The binder covers a patch of β-strands and neighbouring loops on a DUF3168 domain-containing protein from Actinomycetes, a surface where valines and alanines lie among acidic side chains. All structures and changes in binding described here come from computation, not measurement.

Target sequence: MNPIKKAAERLHQALVPVKGVRVYPDIGPDVSPPAAVIGPPALTWEGLPGCGGEPTSGRFGVWVVVDDDDRSVSRLIELVPPVAAALDAVDDAVVVRADPTTYPGSSKDLPAYQIQVDMALGG

Starting binder, a helical miniprotein of 72 residues: QDLGIARRVLDKIAKMLARGEIDSESRTFNLFTRKIEEELAGDNSPLAQRHRREFEELKAQAEARAEANRQQ

Predicted complex (target, then binder):
């Protein structure tokens, strides 16, 4: 399995037991909030000579997405910590930060946080 | 700089070393080393200095594991 896909699958499996969110392994407009959405990583090539052209680490974005109403912020505050904790529990990953943002839904942008997770790839 | 990130990364390194899963040549160890260096950079607080000392101990363990692996 591709190391990037393998890393993404590990994050997906870590999120499966998190209550209160539906987990999506890919970005897409048809999410059913509350949701956790695993995006593609920003890739890094460390030590270019001898790396063989393969990335050595990735920074994944994981969006926590809720419905846009007067409880959105309250729901995000409740959901982000357990989602982040589940991601950080993956041994070769570390949660770096979570930033408020919006997620492009099918009819409108939805309130969200983007959690950034660093993982080693390969090796 | 985030000492919480450094603390969590140190804990992960210690756990993985205890389980024999990494050494100083592992890609995970290299990534986590950079994270610790980034989060401790320029921080001279007593907590940051404690984290640096712990990290030096873990580096020594990781190097010893790598040396043992090379001799097999």

Every replacement is made in the binder, and each variant is compared with the parent sequence, the best design up to that point.

What happens with tyrosine in place of both Arg8 and Thr28, and methionine in place of Phe32? Arg8, on helix 1, forms a salt bridge with target Asp88 and hydrogen-bonds to the Val95 backbone. On helix 2, Thr28 and Phe32 touch target Asp92, and Phe32 also meets Ala93. The variant is expected to be a much weaker binder, with no reliable placement on the target. Losing arginine's charge may contribute.

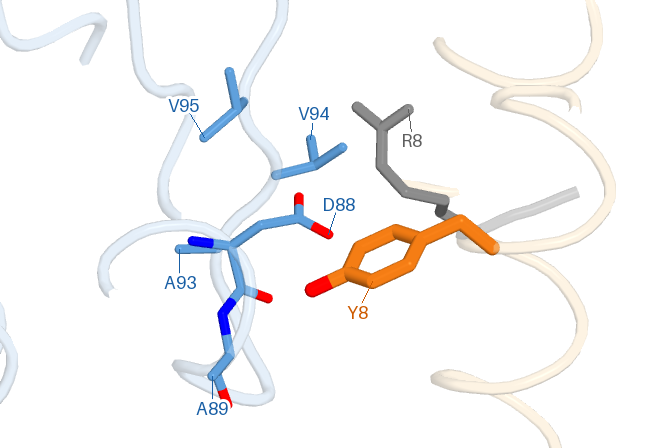
Tyrosine (orange) in place of Arg8 (gray), overlaid on the parent pose, with target residues including Asp88 and Val95 in blue. Throughout, dashed lines are the polar contacts of just the one model drawn; the text follows the consensus of the predictions, so the two can differ.

What about glutamine in place of Met16, histidine in place of Phe32 and tyrosine in place of Thr33? Met16 rests against target Asp91 and Phe32 against Asp92 and Ala93, while Thr33 has no steady partner. A far weaker binder is expected, and its position is uncertain. Making two nonpolar contacts more polar plausibly loosens the packing.

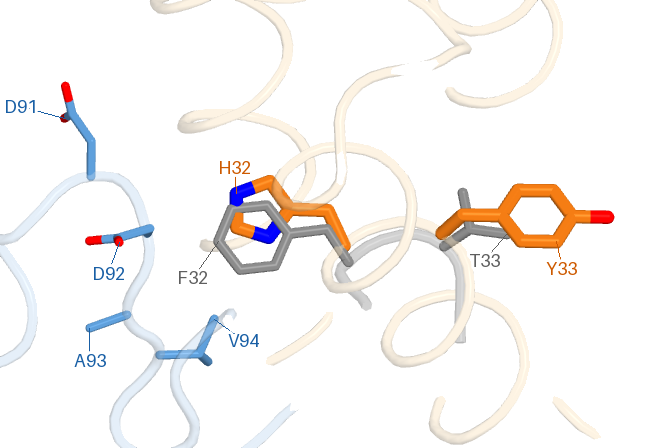
Histidine in place of Phe32 and tyrosine in place of Thr33, with target Asp91 through Val94.

How does the binder fare with threonine in place of Lys15 and isoleucine in place of both Thr28 and Phe32? Lys15 makes no lasting contact, and the other two share target Asp92. Predicted binding falls sharply, leaving no dependable pose. Branched isoleucine may be unable to mimic a flat ring.

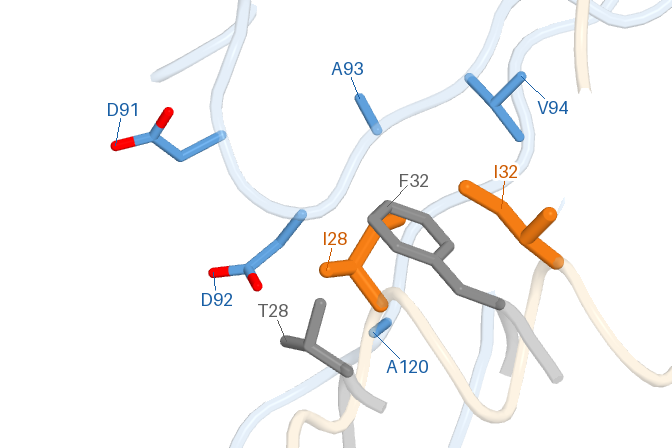
Isoleucine in place of Thr28 and Phe32, with target Asp92, Ala93 and Ala120.

What follows from lysine in place of both Leu31 and Arg34, and methionine in place of Lys35? Leu31 lies on the target strand from Asp118 to Ala120, while Arg34 and Lys35 pair with target Glu46 and Asp118. This is expected to be a much weaker binder. No clear complex emerges, perhaps because burying a charge at position 31 is costly.

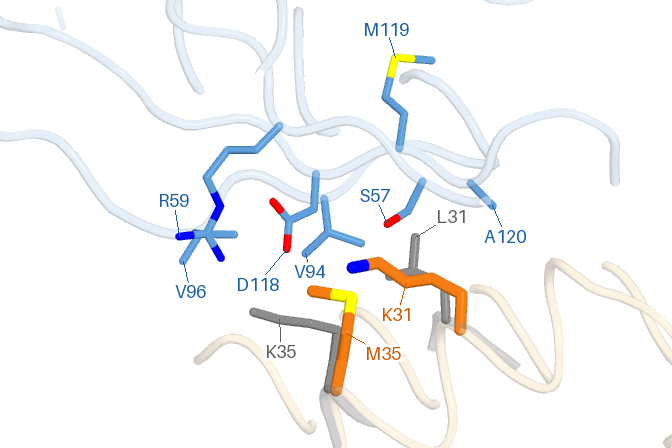
Lysine in place of Leu31 and methionine in place of Lys35, with target Arg59 and Asp118 through Ala120.

Does arginine in place of Asn30, a helix 2 residue without a steady contact, make a difference? Binding is expected to stay about the same, and the parent sequence is kept. The arginine forms a salt bridge with target Glu46, but water competes for surface charges, which may limit its value.

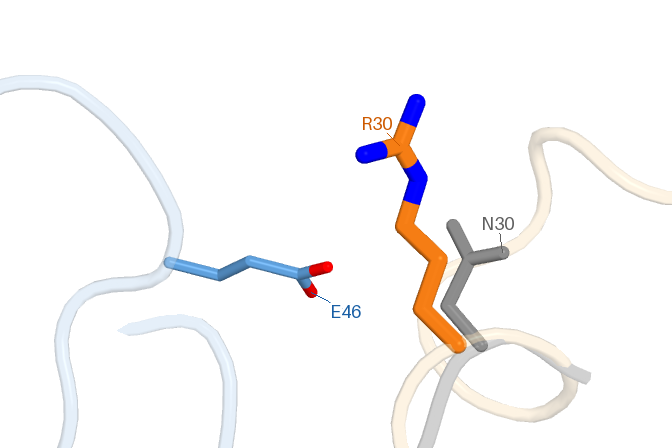
Arginine in place of Asn30, with target Glu46.

What of valine in place of Ile5, asparagine in place of Arg8 and arginine in place of Glu21? Ile5 touches target Val96, Arg8 holds Asp88, and the loop residue Glu21 sits near the like charge of target Asp91. The prediction is a far weaker binder with no settled pose. Asparagine, short and neutral, may cost more than any relief from repulsion repays.

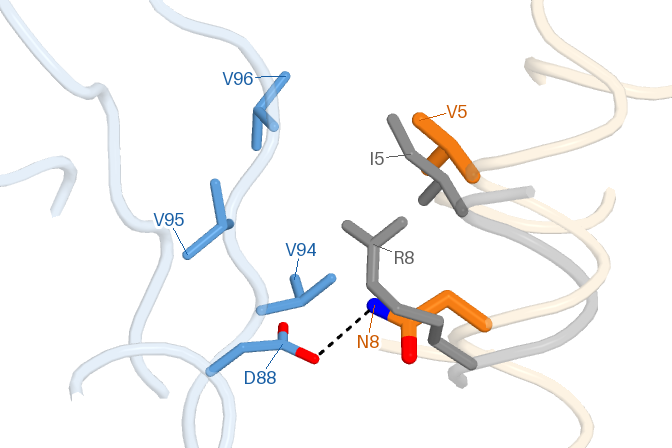
Asparagine in place of Arg8 and valine in place of Ile5, with target Asp88, Val95 and Val96.

What is the effect of proline in place of Arg27, leucine in place of Phe32 and asparagine in place of Asp43? Arg27 touches target Thr56 and Gly123 and hydrogen-bonds to the Leu121 backbone. Phe32 covers target Asp92 and Ala93, and Asp43, in a binder loop, has no regular partner. Much weaker binding is expected, without a credible pose. Proline cannot donate that hydrogen bond, and leucine may underfill the ring's space.

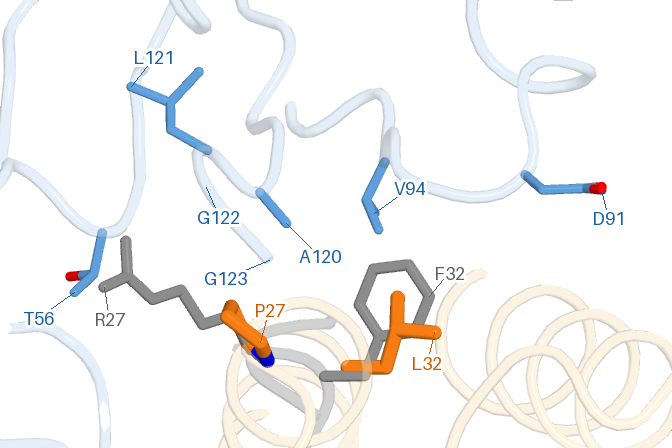
Proline in place of Arg27 and leucine in place of Phe32, with target Thr56, Val94 and Leu121.

Does glutamate in place of Leu47 matter, at a helix 3 position with no steady target contact? The variant is expected to be a stronger binder and becomes the parent sequence. Glu47 also stays off the target, although binder Lys35 now packs against target Asp118. The contacts offer little explanation; a charged residue may simply suit this site better.

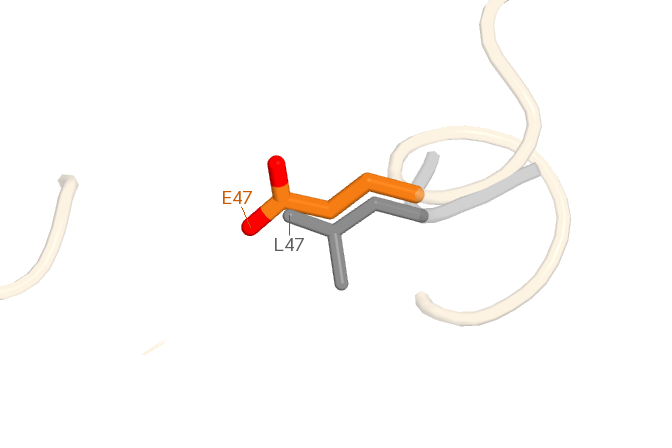
Glutamate in place of Leu47, with no target residue close enough to draw.

What comes of valine in place of Ile5, arginine in place of Asn30 and alanine in place of Glu56? Only Ile5 steadily touches the target, at Val96. A weaker binder is expected. Arg30 reaches target Leu48 and binder Lys12 gains contact with Val94, but Val5 merely grazes target Val94 through Val96. The shorter side chain is a possible cause.

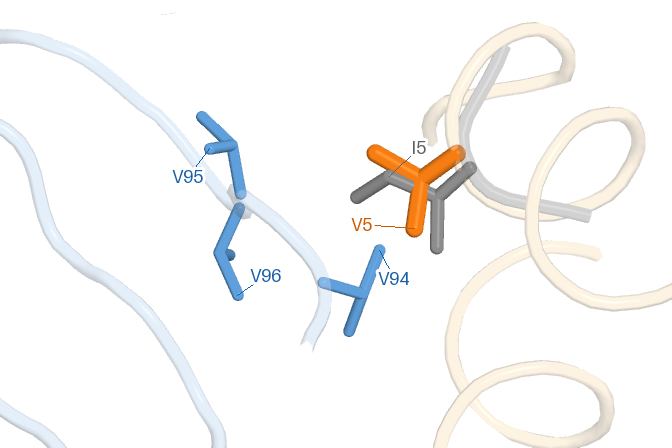
Valine in place of Ile5, with target Val94, Val95 and Val96.

How does helix 1 respond to tyrosine in place of Arg8, methionine in place of Val9 and histidine in place of Lys12? Arg8 pairs with target Asp88, Val9 touches Val94, and Lys12 hydrogen-bonds to the target backbone at Asp88, Val90 and Ala93. The expected result is a far weaker binder that cannot be placed reliably. Rigid rings probably cannot reach the oxygens that the flexible, positive side chains do.

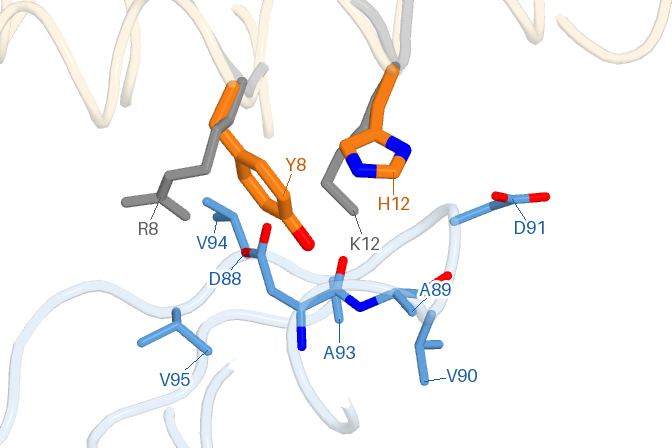
Histidine in place of Lys12 and tyrosine in place of Arg8, overlaid on the parent pose, with target Asp88, Val90 and Ala93.

And phenylalanine in place of Glu39, a helix 2 residue with no lasting contact? This variant is expected to be a weaker binder. The ring does settle against target Val96, so the added contact does not explain the decline.

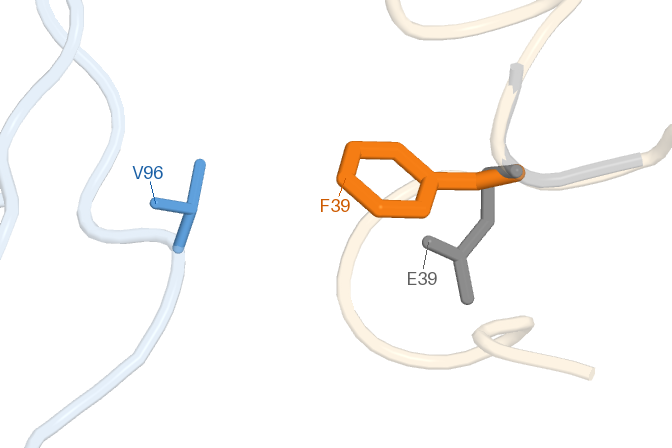
Phenylalanine in place of Glu39, with target Val96.

What happens with alanine in place of Val9, lysine in place of Arg27 and leucine in place of Lys35? Val9 touches target Val94, and Arg27 bonds to the target backbone at Pro55 and Leu121. Lys35 pairs with target Asp118 but lies near the target's positive Arg59. A stronger binder is expected, and all three replacements pass into the parent sequence. Ala9 only brushes Val94, while Lys27 keeps the Leu121 bond and meets target Leu48 and Cys51. Leu35 packs against Val94 and Asp118 without repelling Arg59, a plausible source of the gain, though no variant isolates it.

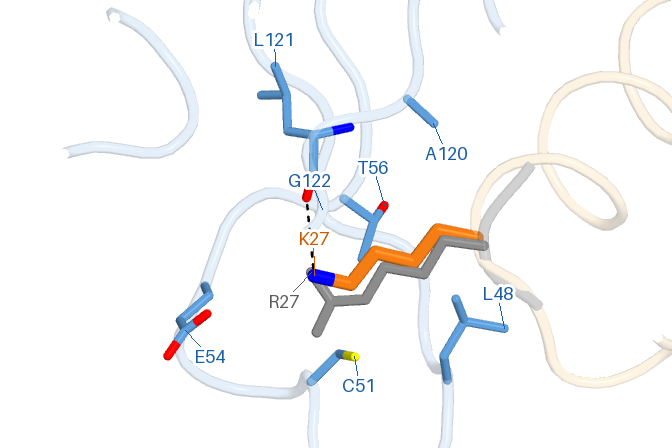
Lysine in place of Arg27, with target Leu48, Cys51 and Leu121.

What about glutamine in place of Lys27, lysine in place of Thr28 and valine in place of Leu31? Lys27 bonds to target Leu121, Thr28 touches Asp92, and Leu31 now spans target Ser57 and Asp118 through Ala120. Predicted binding is much weaker, and the pose is unresolved. Valine may be too short to cover those strands.

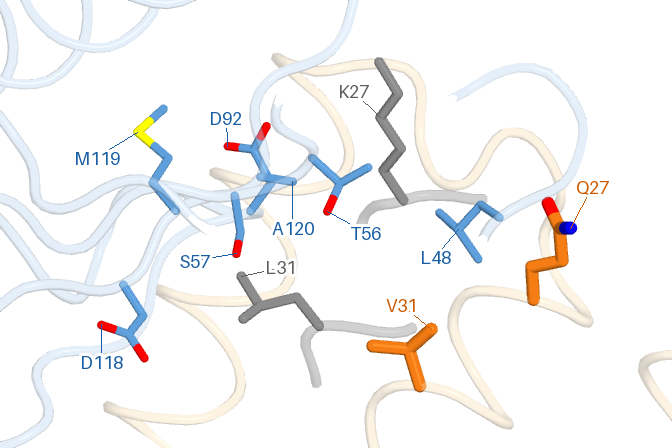
Glutamine in place of Lys27 and valine in place of Leu31, overlaid on the parent pose, with target Leu48, Ser57 and Met119.

Does anything change with arginine in place of Lys15, which has no steady partner? The variant is expected to bind about equally well and is not carried forward. Arginine keeps the charge and likewise makes no lasting contact.

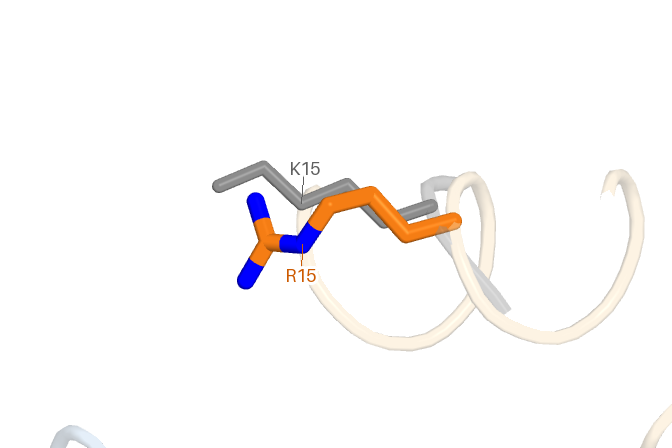
Arginine in place of Lys15, with no target residue near enough to show.

What follows from serine in place of Ala6 and arginine in place of both Asn30 and Glu54? Of these, only Asn30 now rests on the target, at Leu48. This is expected to be a stronger binder, and it becomes the parent sequence. Arg30 stays on Leu48, and binder Thr28 switches from packing against target Asp92 to hydrogen-bonding with it. Ser6 and Arg54 make no steady contact. Extra positive charge may suit the acidic patch, although Arg30 alone made little difference earlier.

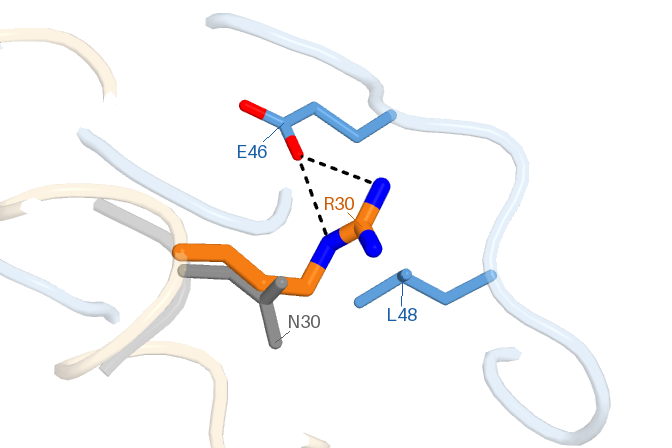
Arginine in place of Asn30, with target Glu46 and Leu48.

How does helix 2 respond to valine in place of Leu31, tyrosine in place of Phe32 and phenylalanine in place of Leu35? Together these cover target Ser57, Asp92 through Val94, and Asp118 through Ala120. A far weaker binder is expected, with no trustworthy pose. The replacements remain largely nonpolar, which suggests that shape matters too.

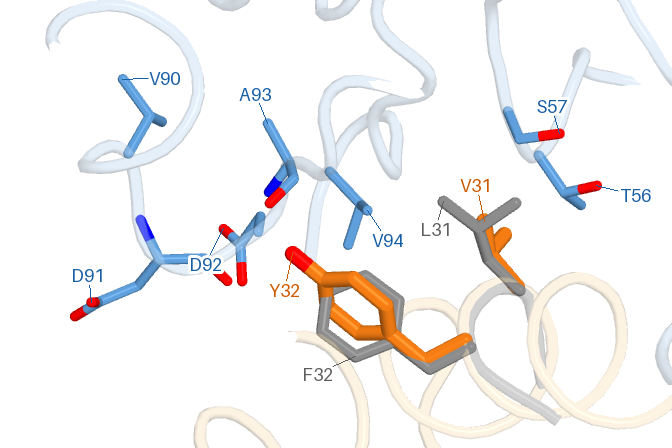
Valine in place of Leu31 and tyrosine in place of Phe32, overlaid on the parent pose, with target Ser57, Asp92 and Val94.

What of valine in place of Lys27, histidine in place of Phe32 and glutamate in place of Arg34? Lys27 bonds to target Leu121, Phe32 covers Asp92 through Val94, and Arg34 engages target Glu46 and Ser57. Expected binding drops steeply, and no definite complex forms. Glutamate could repel Glu46, compounding the likely loss of a backbone bond and ring packing.

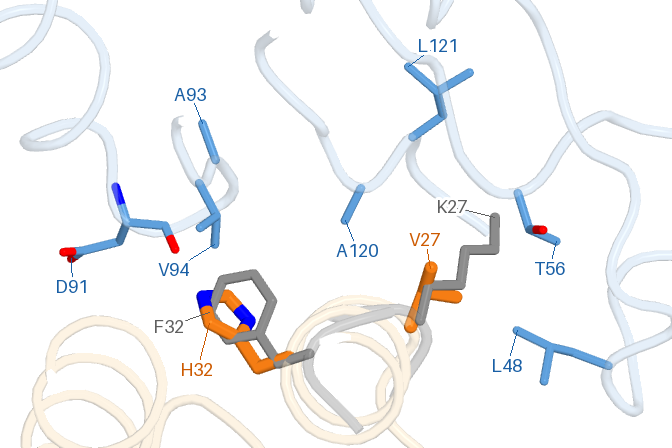
Valine in place of Lys27 and histidine in place of Phe32, with target Thr56, Val94 and Leu121.

What is the effect of asparagine in place of Lys15, isoleucine in place of Leu31 and glutamine in place of Arg34? Lys15 has no regular partner, Leu31 lies across the target strands, and Arg34 pairs with target Glu46. The variant is expected to be a much weaker binder, of uncertain placement. Altered branching at position 31, the missing charge at 34, or both could be responsible.

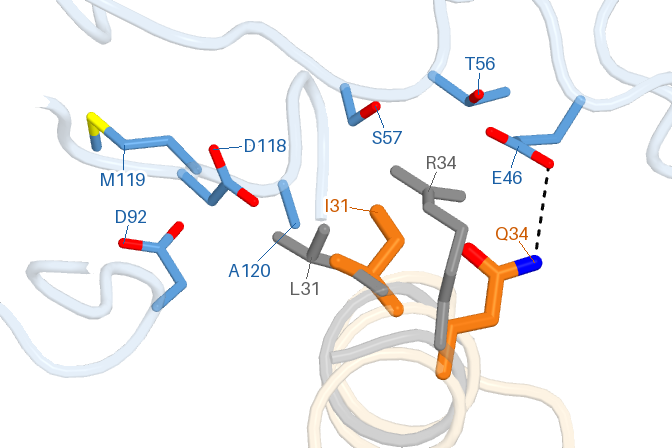
Isoleucine in place of Leu31 and glutamine in place of Arg34, with target Glu46, Ser57 and Asp118 through Ala120.

The best design overall carries Ser6, Ala9, Lys27, Arg30, Leu35, Glu47 and Arg54. It is expected to be a far stronger binder than the starting design, and its interface is modelled with confidence.

Final sequence: QDLGISRRALDKIAKMLARGEIDSESKTFRLFTRLIEEELAGDNSPEAQRHRRRFEELKAQAEARAEANRQQ

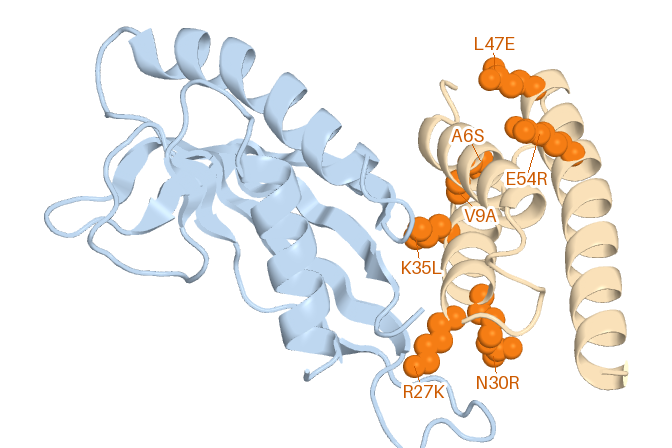
The final complex, with the target pale blue, the binder pale orange and side chains that differ from the start as orange spheres.

For this target, the predictions favor a nonpolar centre on binder helix 2: Leu31 against target Ser57 and Asp118 through Ala120, Phe32 against Asp92 through Val94, and Leu35 against Val94 and Asp118. On helix 1, Ile5 extends that packing to target Val96. Around the centre they favor long, positive binder side chains, with Arg8, Arg19 and Arg34 pairing with target Asp88, Asp91 and Glu46, and Lys12 and Lys27 bonding to the target backbone. The binder's small, polar Thr28 adds a hydrogen bond to Asp92.

The predictions argue against replacing binder Arg8, Leu31 or Phe32, even with similar residues, although each was only ever changed alongside others. They also caution against adding contacts for their own sake: a new salt bridge from position 30 leaves predicted binding about level, and a ring at position 39 lowers it.